# Fitting a nanobody to an acidic surface with hydrophobic patches

How does a binder grip a surface where negative charges sit beside exposed hydrophobic side chains? Covering nonpolar groups is favorable, but taking water away from a carboxylate is costly unless a polar partner replaces it. The target here, a regulator of ribonuclease activity B domain-containing protein, poses this problem across strands, helices and loops. All structures and outcomes below are computed, so real binding may differ.

Target sequence: MEFPTDDNGQILAEMHQEGVDLNKSHTLDFFILFEKQADAEKFAKVISEDDLAPATKHQKCPDTGVFEVLVSIEMVPDHQLITDMENYLESIANPLNGYGDGWGILAE

Starting nanobody: QLQLVESGGGLVQAGGSLRLSCTASGSTYSMGWFRQGPGKEREFVAMINVYGGYTYYADSVKGRFTISRDNAKNTLYLQMNSLKSEDTAVYYCAARPFAVPTFDVWGKGTRVTVSS

Computed backbone of the complex, before any changes:
Amino acid sequence: MEFPTDDNGQILAEMHQEGVDLNKSHTLDFFILFEKQADAEKFAKVISEDDLAPATKHQKCPDTGVFEVLVSIEMVPDHQLITDMENYLESIANPLNGYGDGWGILAE
Amino acid sequence: QLQLVESGGGLVQAGGSLRLSCTASGSTYSMGWFRQGPGKEREFVAMINVYGGYTYYADSVKGRFTISRDNAKNTLYLQMNSLKSEDTAVYYCAARPFAVPTFDVWGKGTRVTVSS
Repeated sequence: MEFPTDDNGQILAEMHQEGVDLNKSHTLDFFILFEKQADAEKFAKVISEDDLAPATKHQKCPDTGVFEVLVSIEMVPDHQLITDMENYLESIANPLNGYGDGWGILAE
Repeated sequence: QLQLVESGGGLVQAGGSLRLSCTASGSTYSMGWFRQGPGKEREFVAMINVYGGYTYYADSVKGRFTISRDNAKNTLYLQMNSLKSEDTAVYYCAARPFAVPTFDVWGKGTRVTVSS
């Protein structure tokens, strides 16, 4: 199975090598960083109204004080779908001073 | 297991510059630099997101230090300019594991000494 050479392709290749079945639907977690709690809360509110009805939660990193919003979406981890999702989330986050911090599949 | 190895520490005169490197054994999310000076608690220095588009600095180093990363090499950098004696510390590379809001993977550190 060949993967694109960008960051997402590298992550998918590593998951495949570790035995993750990339042809199945998984809960994917997407990470968005915010400096201010109020901006993270605005972002989470906007995302909660999305037709996909994704689960959201946010946490403050104790080491840096930066807030992280976790957006959980059921999807097949397809490279294009993941990249489109990251772009979509960043299009909402960037005006609120939010920045993407990758994605993953939580083991459990 | 993800492992982080720092390098580039050394002795430098005040006003000088030094570049630290940290090589990761695999892909990482957010990465950062922390430091621990003599008799002090470990403190945050700088962080960078997975893609390199977002950086955040402690006030004490803003304008003097620059964090960057090269994901093709799994390497994090800290360019330290206009060094001061208070920058003397052991510098630690750290990475945020997947789905955890804390920096849980740490290197063993590299020592930077700034002489007057």

Numbering is sequential along each chain and follows no antibody scheme. Every mutation is in the binder, and each design is built from and compared with the running best, initially the starting nanobody.

## R96->Y

Binder R96, in CDR3, forms salt bridges with target strand residues E68 and D101. Can the tyrosine variant out-bind the running best in the model?

Result: No, it falls short, and the model cannot place it confidently. A neutral ring cannot form salt bridges, which probably contributes.

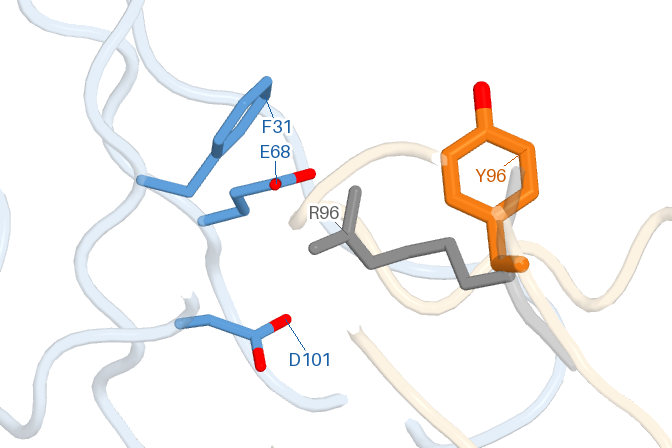
R96->Y laid onto the earlier design's pose, with the old side chain gray, the new one orange and target F31, E68 and D101 blue. Dashes in these pictures mark polar contacts in a single prediction; the text counts only contacts that most of the models share.

## Y51->I + Y56->W

In the CDR2 region, binder Y51 lies against target D7, E86 and G102, hydrogen bonding to E86, while binder Y56 rests on target E35 and V66. Is predicted binding tighter or looser after both mutations?

Result: Looser. No reliable pose emerges, so the lost hydroxyls and altered shapes cannot be weighed separately.

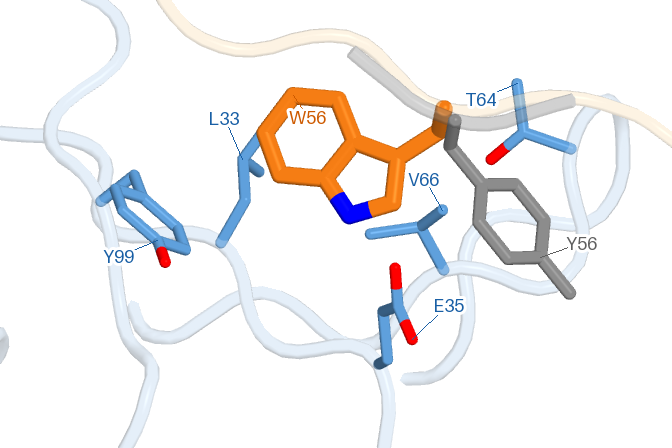
Y56->W with target L33, E35, T64, V66 and Y99.

## Y51->R + P101->S

Binder Y51 hydrogen bonds to target E86, and binder P101, in CDR3, leans on target Q59. Is this variant predicted to be the better binder?

Result: Yes, predicted better, and it becomes the running best. Binder R51 forms salt bridges with target E86 and E90, while binder S101 finds no steady partner. Charge pairing may help, as may freeing the loop from proline, but neither mutation is isolated.

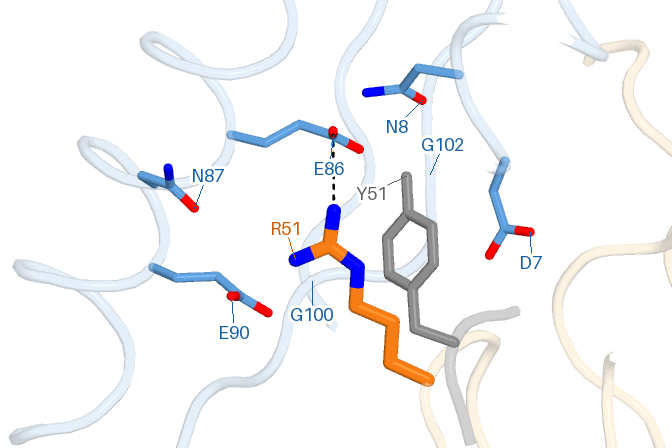
Y51->R with target D7, E86 and E90.

## Y54->R

Binder Y54, in CDR2, covers target L33, E35, V66 and Y99. In the model, does arginine tighten or loosen the complex?

Result: It loosens the complex. Arginine pairs with target E35 and still meets Y99, but leaves L33 and V66. The salt bridge apparently does not repay the lost hydrophobic packing.

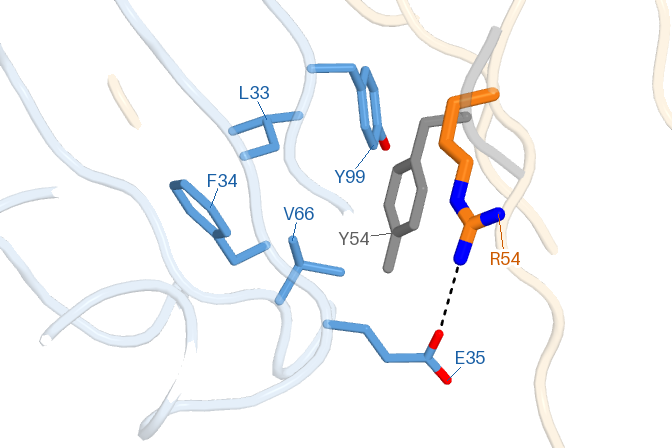
Y54->R with target L33, E35, V66 and Y99.

## R51->H

Binder R51 pairs with the carboxylates of target E86 and E90. Does histidine compromise predicted recognition of the target?

Result: No, recognition is about the same, and the running best keeps arginine. Histidine only grazes target D7, suggesting that these salt bridges add little net benefit.

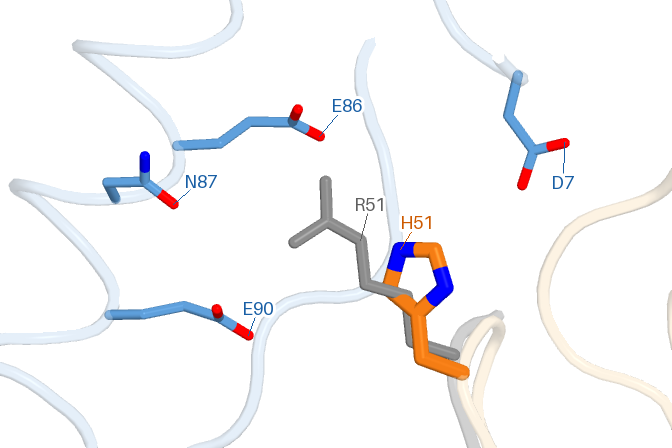
R51->H with target D7, E86, N87 and E90.

## Y29->H

Binder Y29, in CDR1, sits against target I11, G102 and W103 and hydrogen bonds to the W103 backbone. Is the histidine variant expected to out-bind the running best?

Result: No, it ties, so tyrosine stays. Histidine keeps the backbone bond and contacts target D101 and G102, so a smaller polar ring seems adequate.

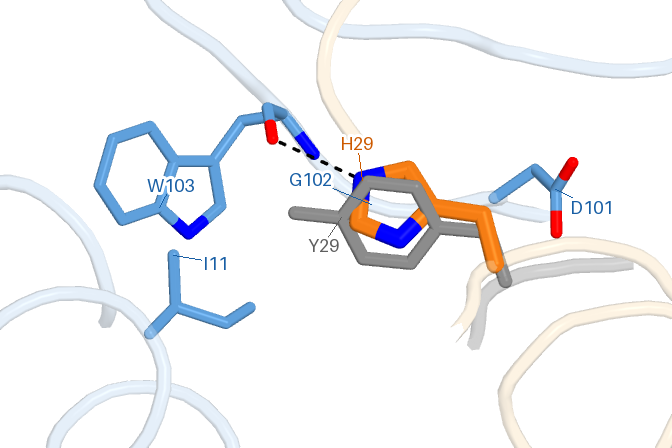
Y29->H with target I11, D101, G102 and W103.

## N49->G

Binder N49, in CDR2, hydrogen bonds to the backbone of target G100 and touches target D101. Is modelled binding tighter or looser with glycine?

Result: Much looser, with no dependable pose. Glycine removes the bonding side chain and adds flexibility, which may cost the loop its anchor on the target strand.

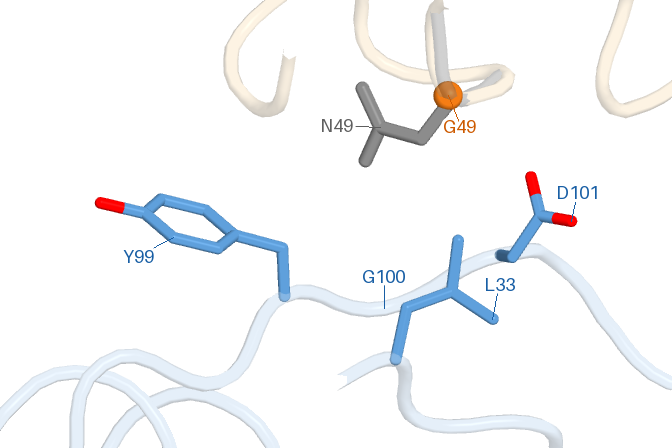
N49->G laid onto the earlier design's pose, with target L33, Y99, G100 and D101.

## R96->F

Binder R96 now rests on target F31 and holds target D101 by a salt bridge and a bond to its backbone. Is the phenylalanine variant predicted to be the better binder?

Result: No, predicted worse. The ring merely brushes target C61 and D101. As with tyrosine, an aromatic group seems unable to replace arginine's charge and hydrogen bonding.

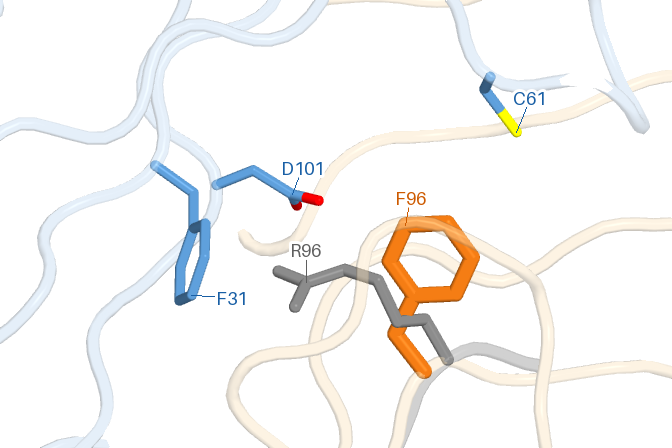
R96->F with target F31, C61 and D101.

## P97->R

Binder P97, in CDR3, has no consistent contact with the target. Does arginine tighten or loosen the computed complex?

Result: It tightens the complex and is carried forward. Arginine forms a salt bridge with target E14, while binder S101 and T102 gain contacts with target Q59 and P62, respectively. A positive charge facing this acidic helix likely explains the gain, perhaps helped by loop adjustment.

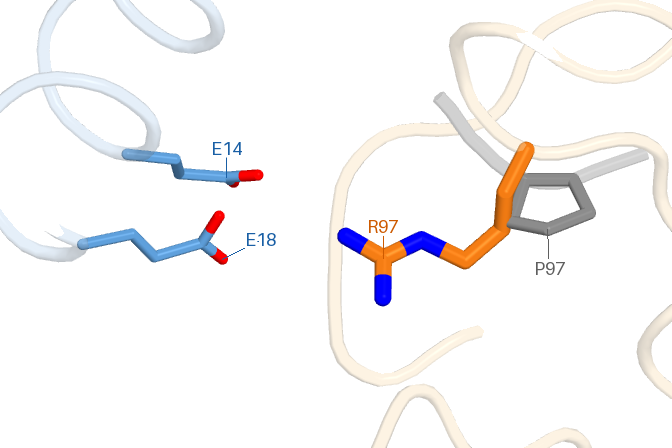
P97->R with target E14 and E18.

## R51->Y + Y54->R

Binder R51 pairs with target E86 and E90, and binder Y54 spans target L33, E35, V66 and Y99. Does exchanging the two side chains compromise predicted recognition?

Result: Yes, severely, and the pose is uncertain. Net charge is unchanged, so placement appears to matter. Y54->R is already unfavorable alone, and restoring tyrosine at 51 may add to the damage.

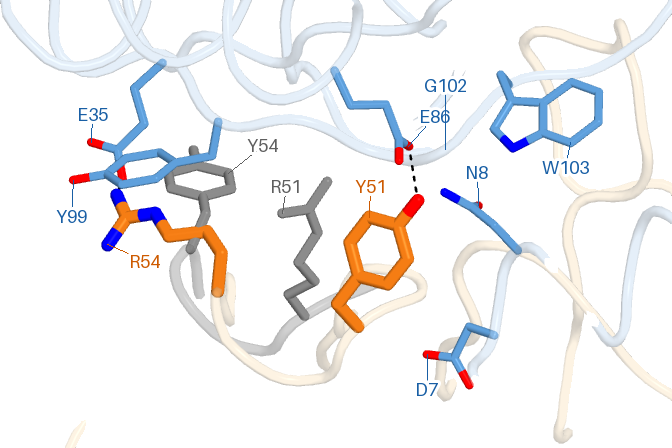
R51->Y + Y54->R with target D7, E35, E86 and Y99.

## S30->G + S101->G

Binder S30 bonds to target D101 through both backbone and side chain, and binder S101 hydrogen bonds to target Q59. Can the double glycine variant out-bind the running best in the model?

Result: No, it ties, and both serines stay. Binder G30 keeps the backbone bond, while binder G101 skims target Q59, C61, P62 and E68. Neither hydroxyl appears essential.

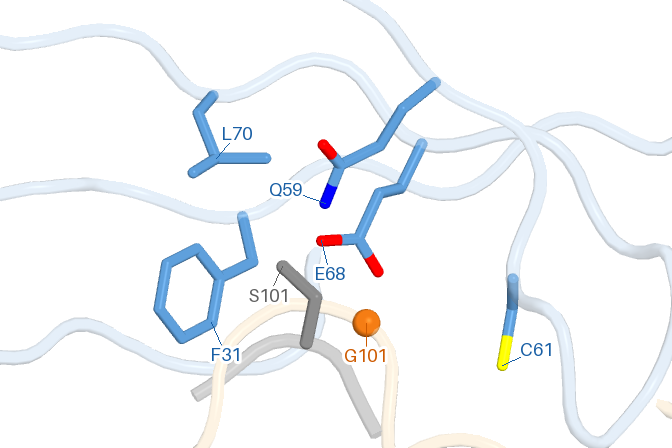
S101->G with target F31, Q59, C61 and E68.

## Y54->W

Binder Y54 lies on the patch formed by target L33, E35, V66 and Y99. Is predicted binding tighter or looser with tryptophan?

Result: Looser. Tryptophan touches the same residues, so the contacts do not explain the loss. The larger ring may simply fit less comfortably.

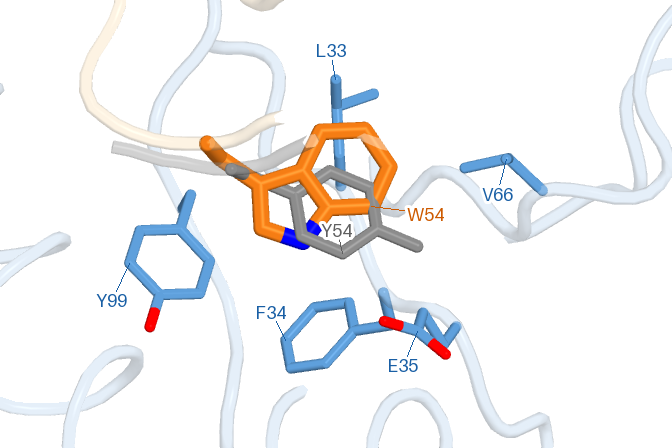
Y54->W with target L33, E35, V66 and Y99.

## G53->I + V100->S

Binder G53, in CDR2, only just reaches target Y99, and binder V100, in CDR3, grazes target F31. Is this variant predicted to be the better binder?

Result: Yes, predicted far better, and it becomes the running best. Binder I53 packs against target Y99, while binder S100 lightly touches target F31 and L106. Binder Y54 gains a hydrogen bond to target E35, and binder F98 gains a backbone-to-backbone bond with target I105. Added hydrophobic contact and a resettled CDR3 could both contribute.

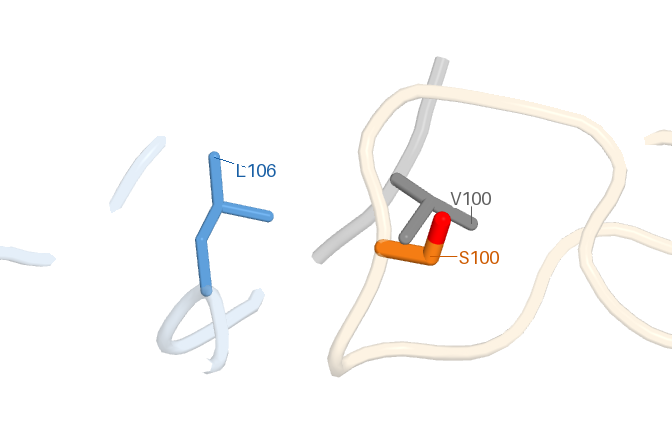
V100->S with target L106.

## Y29->R + N49->P

Binder Y29 and N49 hydrogen bond to the target backbone at W103 and G100, respectively. In the model, do these mutations tighten or loosen the complex?

Result: They loosen it greatly. Binder R29 forms a salt bridge with target D101, and binder P49 contacts target L33 and D101, but both original bonds vanish. Proline cannot donate a hydrogen bond, and the glycine result makes position 49 a suspect, though arginine may share the blame.

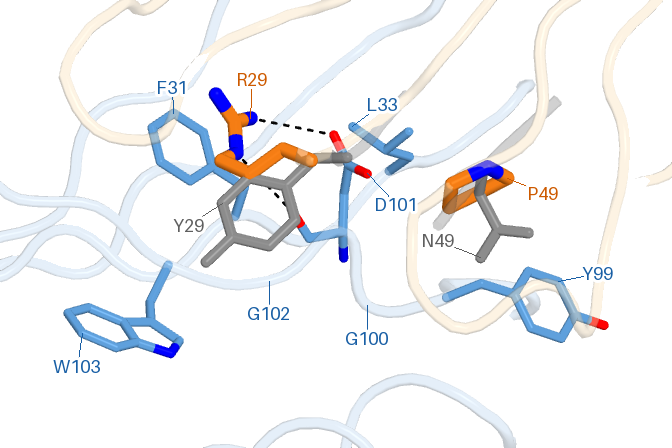
Y29->R + N49->P with target F31, L33, G100, D101 and W103.

## Y29->F + F98->A

Binder Y29 bonds to the backbone of target W103. Binder F98 lies on target helix residues I11, E14 and M15 and bonds to the target I105 backbone. Do these mutations compromise predicted recognition?

Result: Yes, recognition is compromised. Binder F29 keeps the ring packing but loses the hydrogen bond, and binder A98 makes no lasting contact. Uncovering the helix is a plausible cause, but the missing hydroxyl may also count.

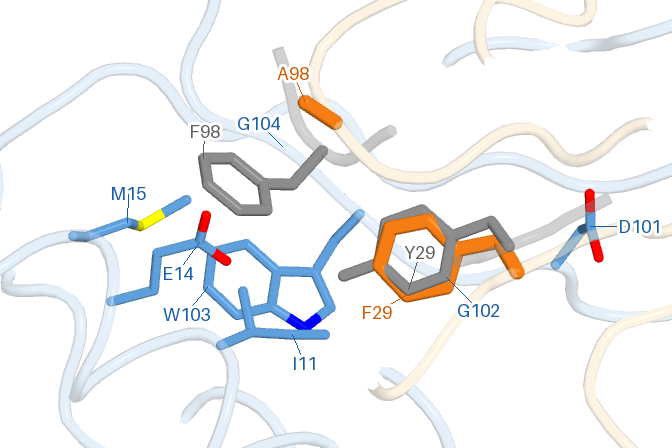
Y29->F + F98->A with target I11, E14, M15 and W103.

## R51->S + Y54->N

Binder R51 now pairs with target E90, while binder Y54 covers target L33, V66 and Y99 and bonds to target E35. Is this variant expected to out-bind the running best?

Result: No, it falls far short. Serine has no steady partner, and asparagine retains only target Y99. Since histidine is tolerated at 51, losing the ring at 54 is the likelier cause, although it is not isolated.

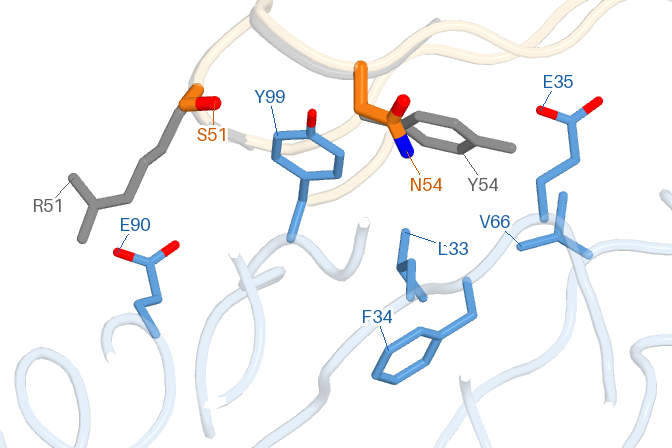
R51->S + Y54->N with target L33, E35, V66, E90 and Y99.

## V50->N

Binder V50, in CDR2, touches target D101 and hydrogen bonds to it using its own backbone. Is computed binding tighter or looser with asparagine?

Result: Neither, really, so valine stays. Asparagine preserves both contacts, probably because the bond depends little on the side chain.

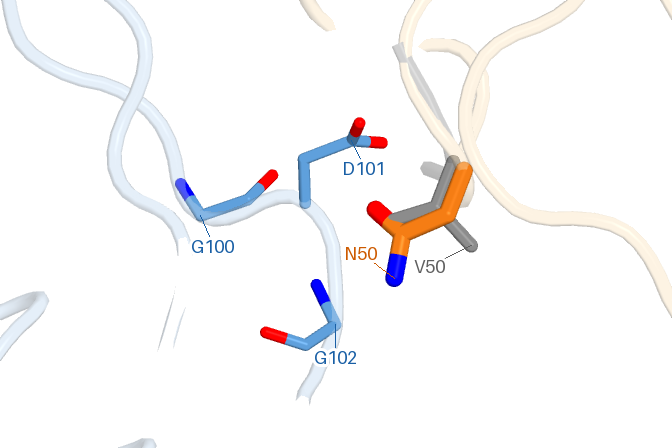
V50->N with target G100, D101 and G102.

## F98->I + A99->W

Binder F98 covers target I11, E14 and M15, while binder A99 brushes target loop residues I105, L106 and A107. Is this variant predicted to be the better binder?

Result: No, predicted worse. Binder W99 reaches target M15 and E18, but binder I98 keeps only target I11 and loses the backbone bond to target I105. Binder R97 also loses its salt bridge, by now made with target E18. The shifted bulk may unsettle CDR3.

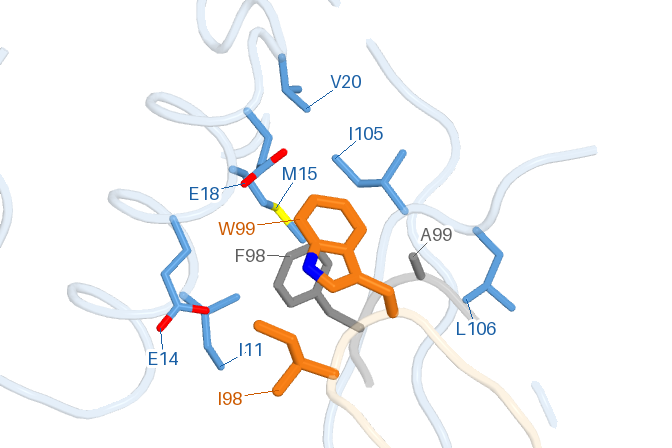
F98->I + A99->W with target I11, E14, M15, E18 and I105.

## The overall best and what the target wants

The best design carries Y51->R + G53->I + P97->R + V100->S + P101->S. It is predicted to bind far better than the start, with a confidently modelled interface.

Final sequence: QLQLVESGGGLVQAGGSLRLSCTASGSTYSMGWFRQGPGKEREFVAMINVRGIYTYYADSVKGRFTISRDNAKNTLYLQMNSLKSEDTAVYYCAARRFASSTFDVWGKGTRVTVSS

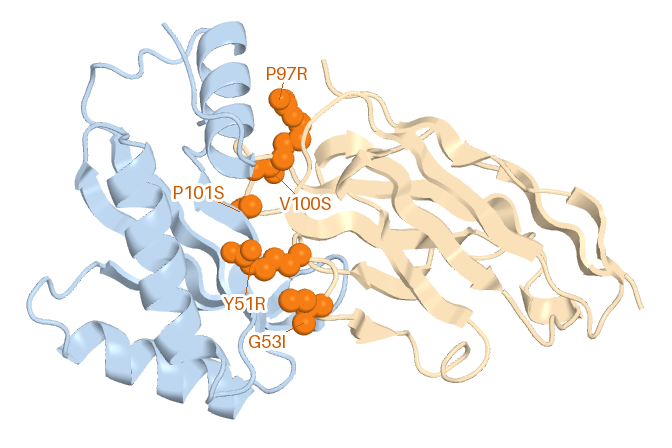
The whole final complex, with the target pale blue, the binder pale orange and side chains that differ from the start as orange spheres.

The predictions favor polar partners along the target strand from G100 to W103: asparagine at binder position 49, arginine at 96, and a hydrogen-bonding ring, tyrosine or histidine, at 29. Binder positions 30 and 50 bond through their backbones and tolerate the replacements tried.

Around that core, they favor binder Y54 on the target patch of L33, V66 and Y99, binder F98 against target I11 and M15, and binder R97 near target E14 and E18. Binder I53 and S100 are favored as a pair, as are R51 and S101, although the salt bridges at 51 appear dispensable. Binder F34, F44, M47 and F103 meet the target loop around D63 and T64, but their importance is untested.

The predictions argue against aromatic replacements at binder position 96, glycine at 49, and arginine or tryptophan at 54. Combinations that put proline at 49 or remove the ring at 54 or 98 also fare poorly. Even on this acidic surface, a new salt bridge is not expected to help when it displaces good packing or bonds to the target backbone.